The target was the uncharacterized protein MJ0905 from Methanocaldococcus jannaschii.

Target sequence: MSLAFIDPMIIRSLNKSKLRKKILYLLYKMYPHGIYLSEISRRVRSDPSNVLGCLKGMNGRYNGHFSLIELGLVECVERGGVKIYKLTDYGKKIVEVLKDQDSDFIESLRW

Starting minibinder sequence: SLVALLRGPDPYIGIRAYAQVEENAAERGISPSEVSGESEEEIEEAKRLWDKFAGEYYDRLLLNN

This is the structural model for those sequences.
Amino acid sequence: MSLAFIDPMIIRSLNKSKLRKKILYLLYKMYPHGIYLSEISRRVRSDPSNVLGCLKGMNGRYNGHFSLIELGLVECVERGGVKIYKLTDYGKKIVEVLKDQDSDFIESLRW
Amino acid sequence: SLVALLRGPDPYIGIRAYAQVEENAAERGISPSEVSGESEEEIEEAKRLWDKFAGEYYDRLLLNN
Repeated sequence: MSLAFIDPMIIRSLNKSKLRKKILYLLYKMYPHGIYLSEISRRVRSDPSNVLGCLKGMNGRYNGHFSLIELGLVECVERGGVKIYKLTDYGKKIVEVLKDQDSDFIESLRW
Repeated sequence: SLVALLRGPDPYIGIRAYAQVEENAAERGISPSEVSGESEEEIEEAKRLWDKFAGEYYDRLLLNN
């Protein structure tokens, strides 16, 4: 997959939100494992409500953009009554294309 | 209570319960204390115990991937 085939809405959403990028790259590092909301919040150092908004939205678009789940990059899986969030196969492919242009940002992340 | 579960013989029950409380709180835009009915002090202790158990697990995953 090349950058030219990535949905422009994905590019726009990620370029306007460092939090969305942090979440996305965390889930990439954990792939194929899923993570609880509380742990995502802890690792990206953002309130759980802000993280949840990036993941699922809050009854519509969050910050005027589709959520990571609405973009098809992330899925929510329920196990034993608790939700975990993981990168989809599509999301993994998207990140593998984008990470080459984001190498400085990725290297600056501290988990 | 969340602390009692996290200190119990199977702390994983407490890990899942805390995760559920925090998710529900975030969905509703209220505090974990309001969701669980526990004091803020009890929630902070549960969070500390969570960090001890779940955080160590995820630290290992992050180092090995």

All structures and effects on binding were computed rather than measured, and reflect how a predictive model judged each interface.

## Mutant 1: position 54

The first replacement was A to S at position 54, in binder helix 4, where alanine had no stable contact with the target. With this change, binding was predicted to be poorer. The serine only grazed target E39, while binder W50, D51 and L61 lost packing contacts, which may explain the decline. The starting design remained the current lead.

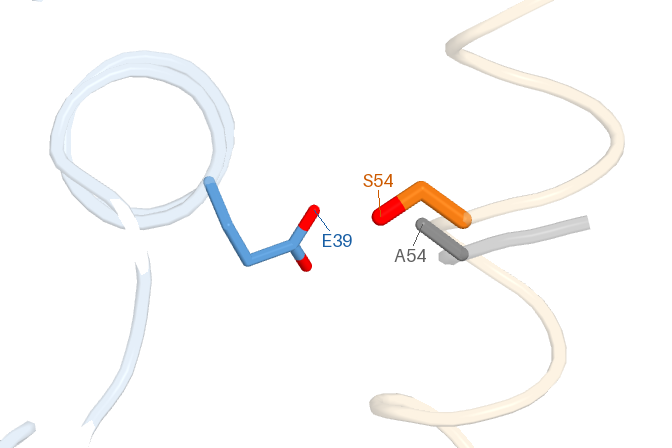
A to S at position 54 beside target E39, with the old side chain in gray, the new one in orange and target residues in blue. Only one of the repeated predictions is pictured each time, with dashes for its possible hydrogen bonds; a bond that most other predictions lack is treated as absent in the text.

## Mutant 2: positions 20 and 61

Q to S at position 20 (helix 2) was paired with L to S at position 61 (helix 4). The glutamine had hydrogen-bonded to the backbone of target G81, and the leucine had rested against target M30 and H33. Versus the current lead, this mutant was predicted to be the weaker binder. Both serines made only glancing contacts, probably because they were too short to bridge the gap.

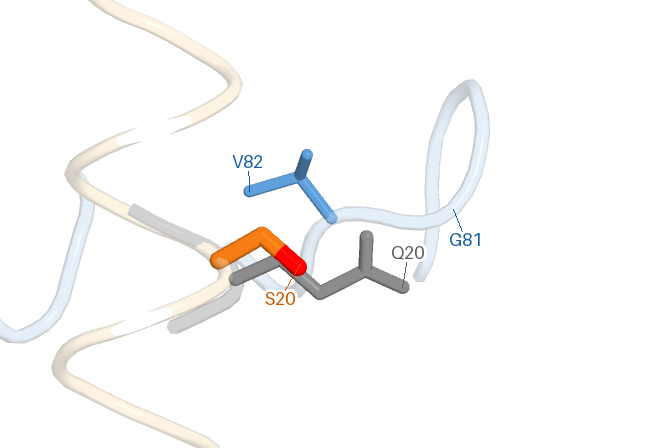
Q to S at position 20, with target G81 and V82.

## Mutant 3: position 12

Y to E at position 12, in helix 2, replaced a tyrosine that only brushed target Y36. For this replacement, predicted binding was higher, and the mutant became the current lead. The glutamate touched Y36 just as lightly, and binder D51 lost its salt bridge to target R42, so the contacts did not explain the gain.

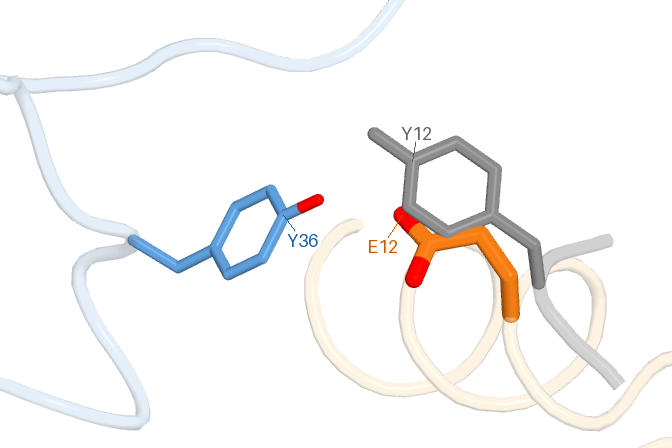
Y to E at position 12, with target Y36.

## Mutant 4: positions 18 and 50

Y to F at position 18 (helix 2) accompanied W to F at position 50 (helix 4). The tyrosine had skimmed target S38, and the tryptophan had lain against target Y36 and S38. The pair was a predicted improvement on the current lead and was carried forward.

Both phenylalanines kept those contacts. Binder I15 now packed against target Y36, binder L61 regained target H33, and binder Y58 hydrogen-bonded to the backbone of target G34. Smaller aromatic side chains may have let the helices settle better, although neither replacement was tested alone.

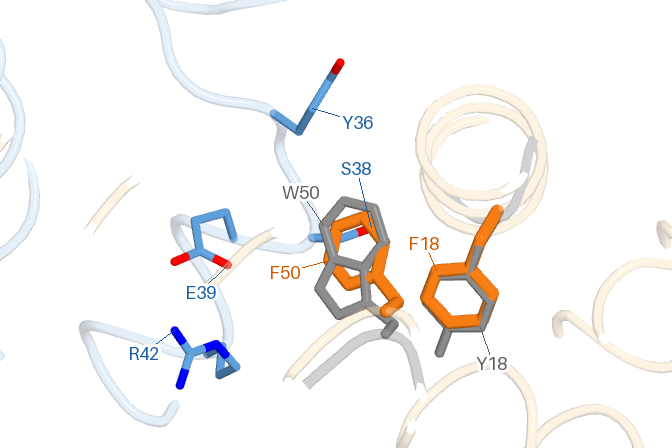
W to F at position 50 and Y to F at position 18, with target Y36, S38, E39 and R42.

## Mutant 5: positions 26, 36, 39 and 54

This mutant combined A to V at position 26 (helix 2), S to T at positions 36 (helix 3) and 39 (a loop), and A to S at position 54. Binder A26 had packed against target P48 and binder A54 now grazed target E39, while neither original serine had a lasting contact. The modelled interaction was preserved, and the lead was unchanged.

The valine reached target S49 and L52, and binder S54 hydrogen-bonded to target E39. Binder E27 lost its own packing against L52, perhaps offsetting these additions.

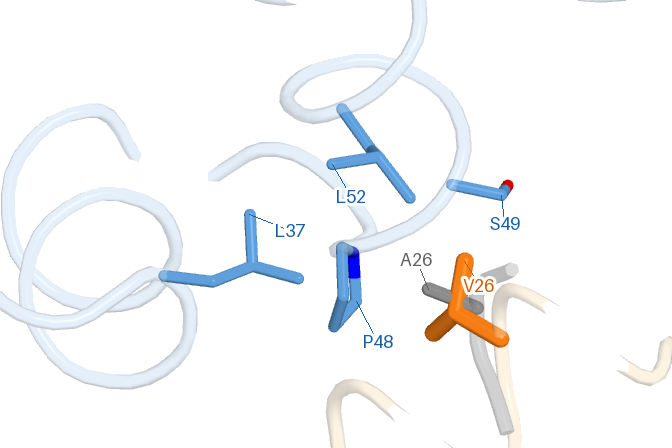
A to V at position 26, with target L37, P48, S49 and L52.

## Mutant 6: positions 8, 26, 54 and 63

A to V at position 26 and A to S at position 54, facing target P48 and E39, were joined by G to S at position 8 (a loop) and L to E at position 63 (helix 4), both outside the interface. With these replacements, binding was expected to be comparable, and none was kept. The valine again gained target L52 as binder E27 lost it, and binder S8 and E63 found no steady partner.

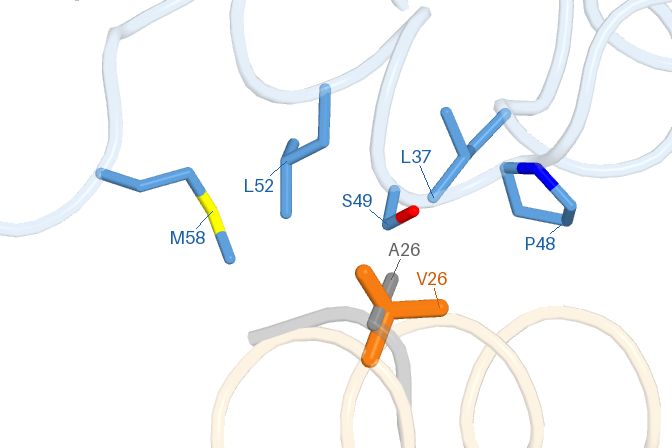
A to V at position 26, with target L37, P48, S49, L52 and M58.

## Mutant 7: position 40

E to P at position 40 replaced a helix 4 glutamate that did not engage the target. Versus the current lead, the mutant was modelled as an equally good binder and was not adopted. Proline also stayed clear of the target, and was probably tolerated because it lay at the start of the helix.

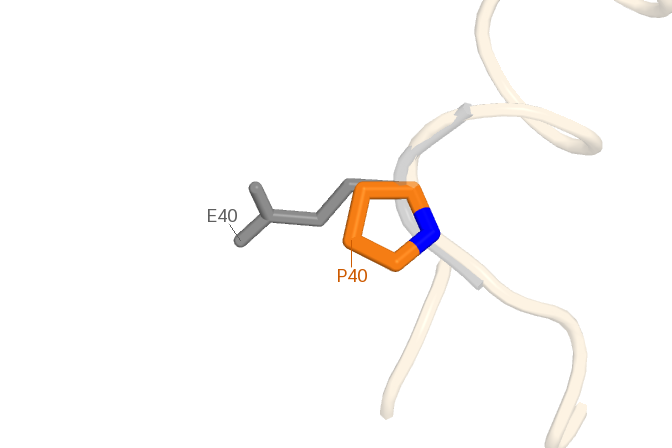
E to P at position 40, with no target residue near enough to show.

## Mutant 8: position 54

A to S at position 54 was tried alone in the current lead, whose alanine lightly touched target E39. Predicted binding held steady, and the lead stood. Unlike in mutant 1, the serine hydrogen-bonded to E39, suggesting that its effect depended on its surroundings. The loss of binder F50's packing against target Y36 may have cancelled any benefit.

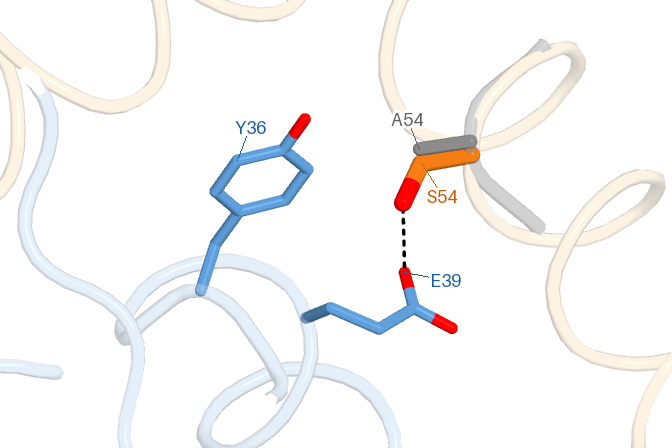
A to S at position 54, with target Y36 and E39.

## Mutant 9: position 26

A to V at position 26, where alanine met target P48, was next tested alone. The prediction was no change from the current lead, which was retained. Valine added target L37, S49 and L52, but binder E27 once more lost L52. The extra bulk apparently redistributed packing without improving it.

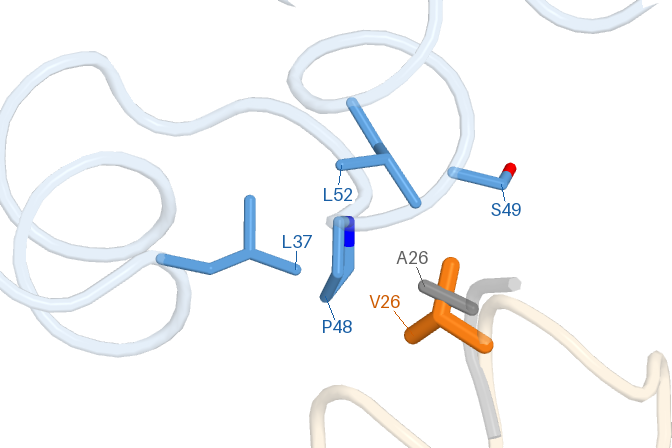
A to V at position 26, with target L37, P48, S49 and L52.

## Mutant 10: positions 40 and 54

E to P at position 40, away from the target, was combined with A to S at position 54, beside target E39. In this mutant the computed interaction was maintained, and the lead stayed the same. Binder S54 bonded to E39 while binder F50 lost its packing against target Y36, seemingly the same trade as in mutant 8.

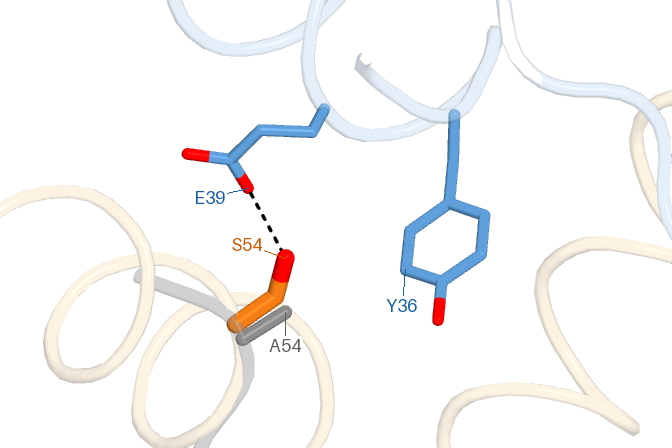
A to S at position 54, with target Y36 and E39.

## Mutant 11: positions 28 and 54

R to S at position 28, a helix 2 site with no stable target contact, accompanied A to S at position 54, which bordered target E39. With both made, binding was predicted to be poorer, and the pair was discarded. The serine's bond to E39 formed, but binder L62 lost its packing against target K29. Comparison with mutant 8 implicated the loss of the arginine, possibly because serine supports a helix less well.

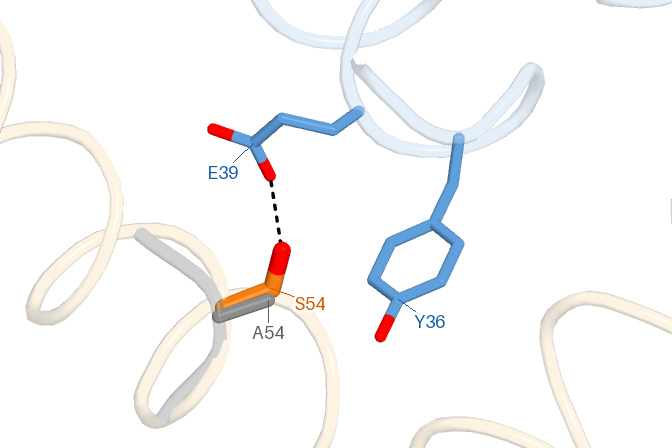
A to S at position 54, with target Y36 and E39.

## Mutant 12: positions 6, 9, 15 and 54

The replacements were L to F at position 6 (helix 1), P to E at position 9 (a loop), I to M at position 15 (helix 2) and A to S at position 54. The first two sites lay off the interface, the isoleucine had packed against target Y36, and the alanine had brushed target E39. Versus the current lead, this was predicted to be the stronger binder, and all four were carried forward.

The methionine only grazed Y36, against which binder R16 now packed. Target E39 gained a hydrogen bond from binder S54 and packing from binder F50. This rearrangement may have helped, but no single replacement could be credited.

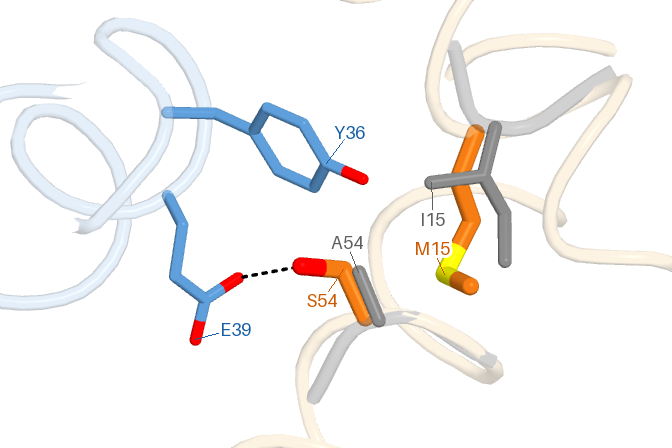
A to S at position 54 and I to M at position 15, with target Y36 and E39.

## Mutant 13: position 54

S to K at position 54 replaced the serine that bonded to target E39. Predicted binding was far lower, and serine was retained. The complex could not be modelled reliably, so no contacts could be assigned. Although lysine can pair with glutamate, it was probably too large for this site.

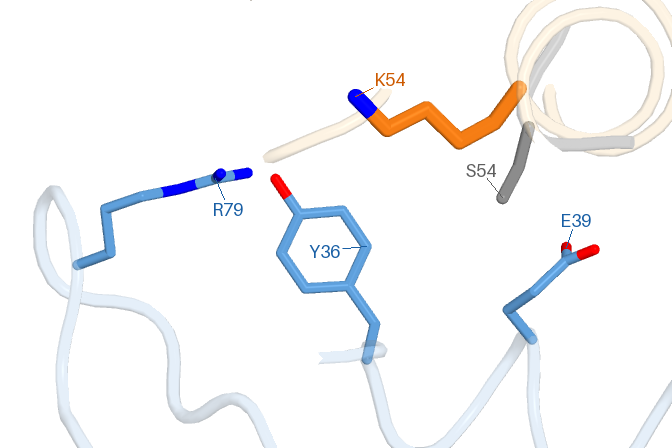
S to K at position 54, with target Y36, E39 and R79.

## Mutant 14: positions 20, 28, 51 and 58

Q to E at position 20 and R to S at position 28 were combined with two helix 4 replacements, D to E at position 51 and Y to L at position 58. On the target, the glutamine had bonded to the G81 backbone, the arginine had no steady partner, and the aspartate had touched R42. The tyrosine had packed against target M30, I35, Y36 and E39 and bonded to the G34 backbone. The result was a predicted regression from the current lead and was not kept.

Binder E51 formed a salt bridge with target R42, but binder E20 and L58 lacked the bonds to the target backbone, and the leucine missed target I35 and Y36. These losses plausibly outweighed the new charge pairing.

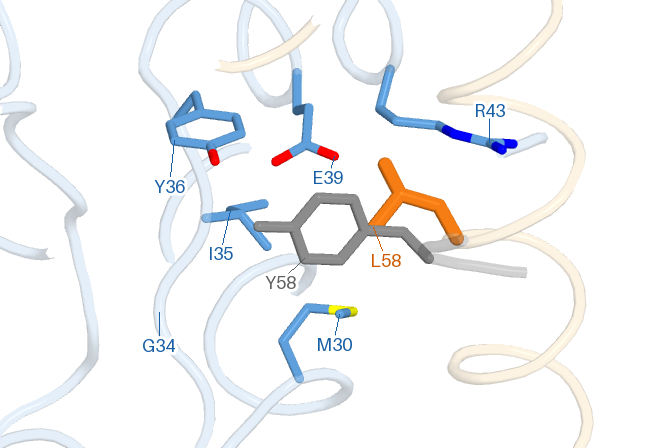
Y to L at position 58, with target M30, G34, I35, Y36, E39 and R43.

## Mutant 15: position 60

R to S at position 60 altered a helix 4 residue with no lasting target contact. The modelled interaction was preserved, and the lead was unchanged. The serine likewise stayed off the interface, which probably explained the tolerance, although elsewhere binder E12 gained a salt bridge to target R79 and binder E23 lost one to target K56.

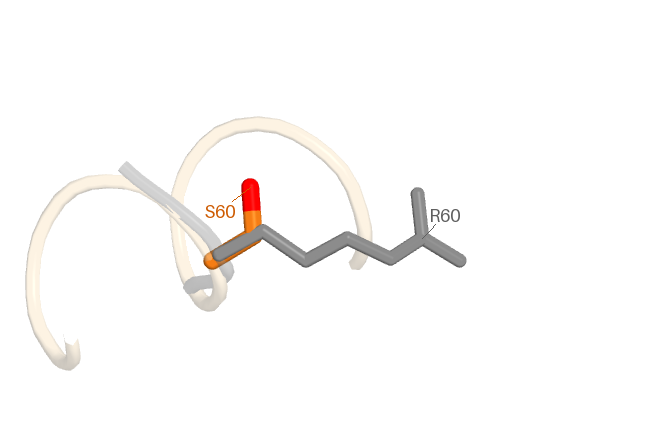
R to S at position 60, with no target residue near enough to show.

## Mutant 16: positions 12 and 54

E to W at position 12 and S to L at position 54 replaced residues that had, respectively, brushed target Y36 and bonded to target E39. With these changes, binding was expected to be far poorer, and neither was kept. The tryptophan packed against Y36 and the leucine against target E39, R42 and R43, but the serine's hydrogen bond was gone. Together with mutant 13, this suggested that position 54 had little room for bulk, though the tryptophan may also have contributed.

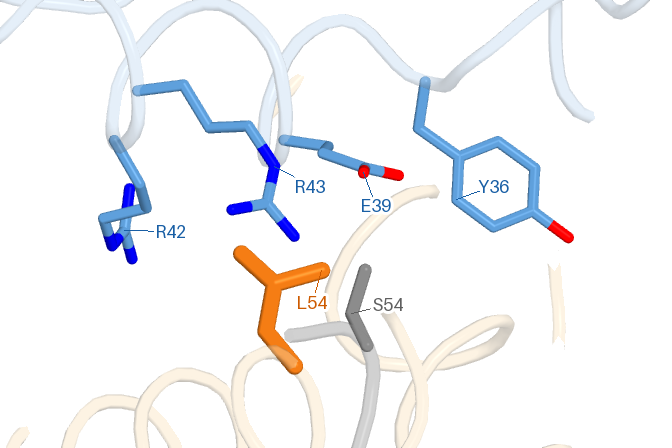
S to L at position 54, with target Y36, E39, R42 and R43.

## Mutant 17: positions 51 and 58

D to E at position 51 was paired with Y to L at position 58. The aspartate had met target R42, and the tyrosine had spanned target M30, G34, I35, Y36 and E39. Versus the current lead, this was predicted to be the weaker binder and was set aside. The glutamate again paired with R42, but leucine reached only M30 and E39, and binder G55 lost its backbone bond to target R43. Removal of the tyrosine's ring and hydroxyl seemed the likelier cause, although it was never isolated.

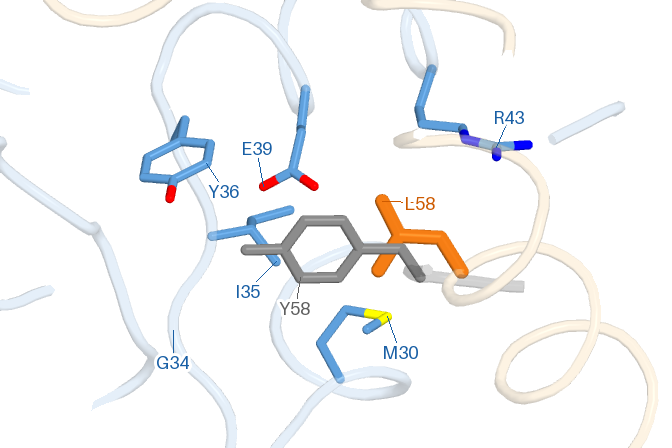
Y to L at position 58, with target M30, G34, I35, Y36, E39 and R43.

## The resulting design

Mutant 12 was the best design overall, with far better predicted binding than the start. It carried F6, E9, E12, M15, F18, F50 and S54.

Final sequence: SLVALFRGEDPEIGMRAFAQVEENAAERGISPSEVSGESEEEIEEAKRLFDKFSGEYYDRLLLNN

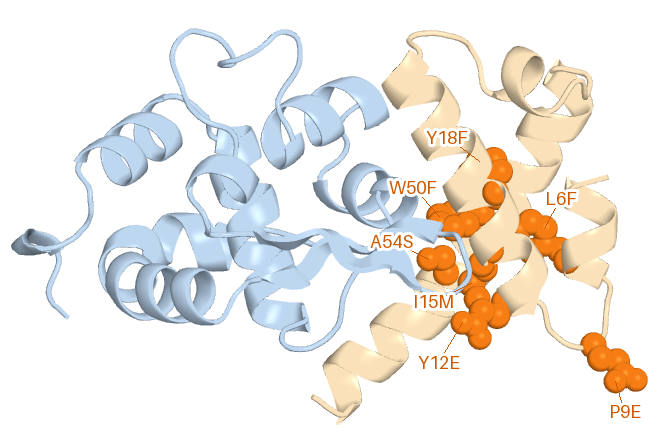
The final complex, with the target in pale blue, the binder in pale orange and side chains that differ from the start as orange spheres.

The predictions favored an interface built on two binder helices. In helix 2, R16 and A19 covered target Y36, Q20 reached the backbone of target G81, and E22 bonded to target S38. The acidic binder residues E23 and E27 met target K56 and K83, and alanine sufficed at position 26. In helix 4, the favored residues were aromatic F50 and Y58 around target Y36, a small side chain at position 54 beside target E39, acidic D59 opposite target R43, and hydrophobic L61 and L62 against target H33, K29 and M30.

The predictions argued against a large side chain at binder position 54 and, on the evidence of combined replacements, against shortening binder Q20, R28, Y58 or L61. Additional contacts alone did not reliably improve predicted binding.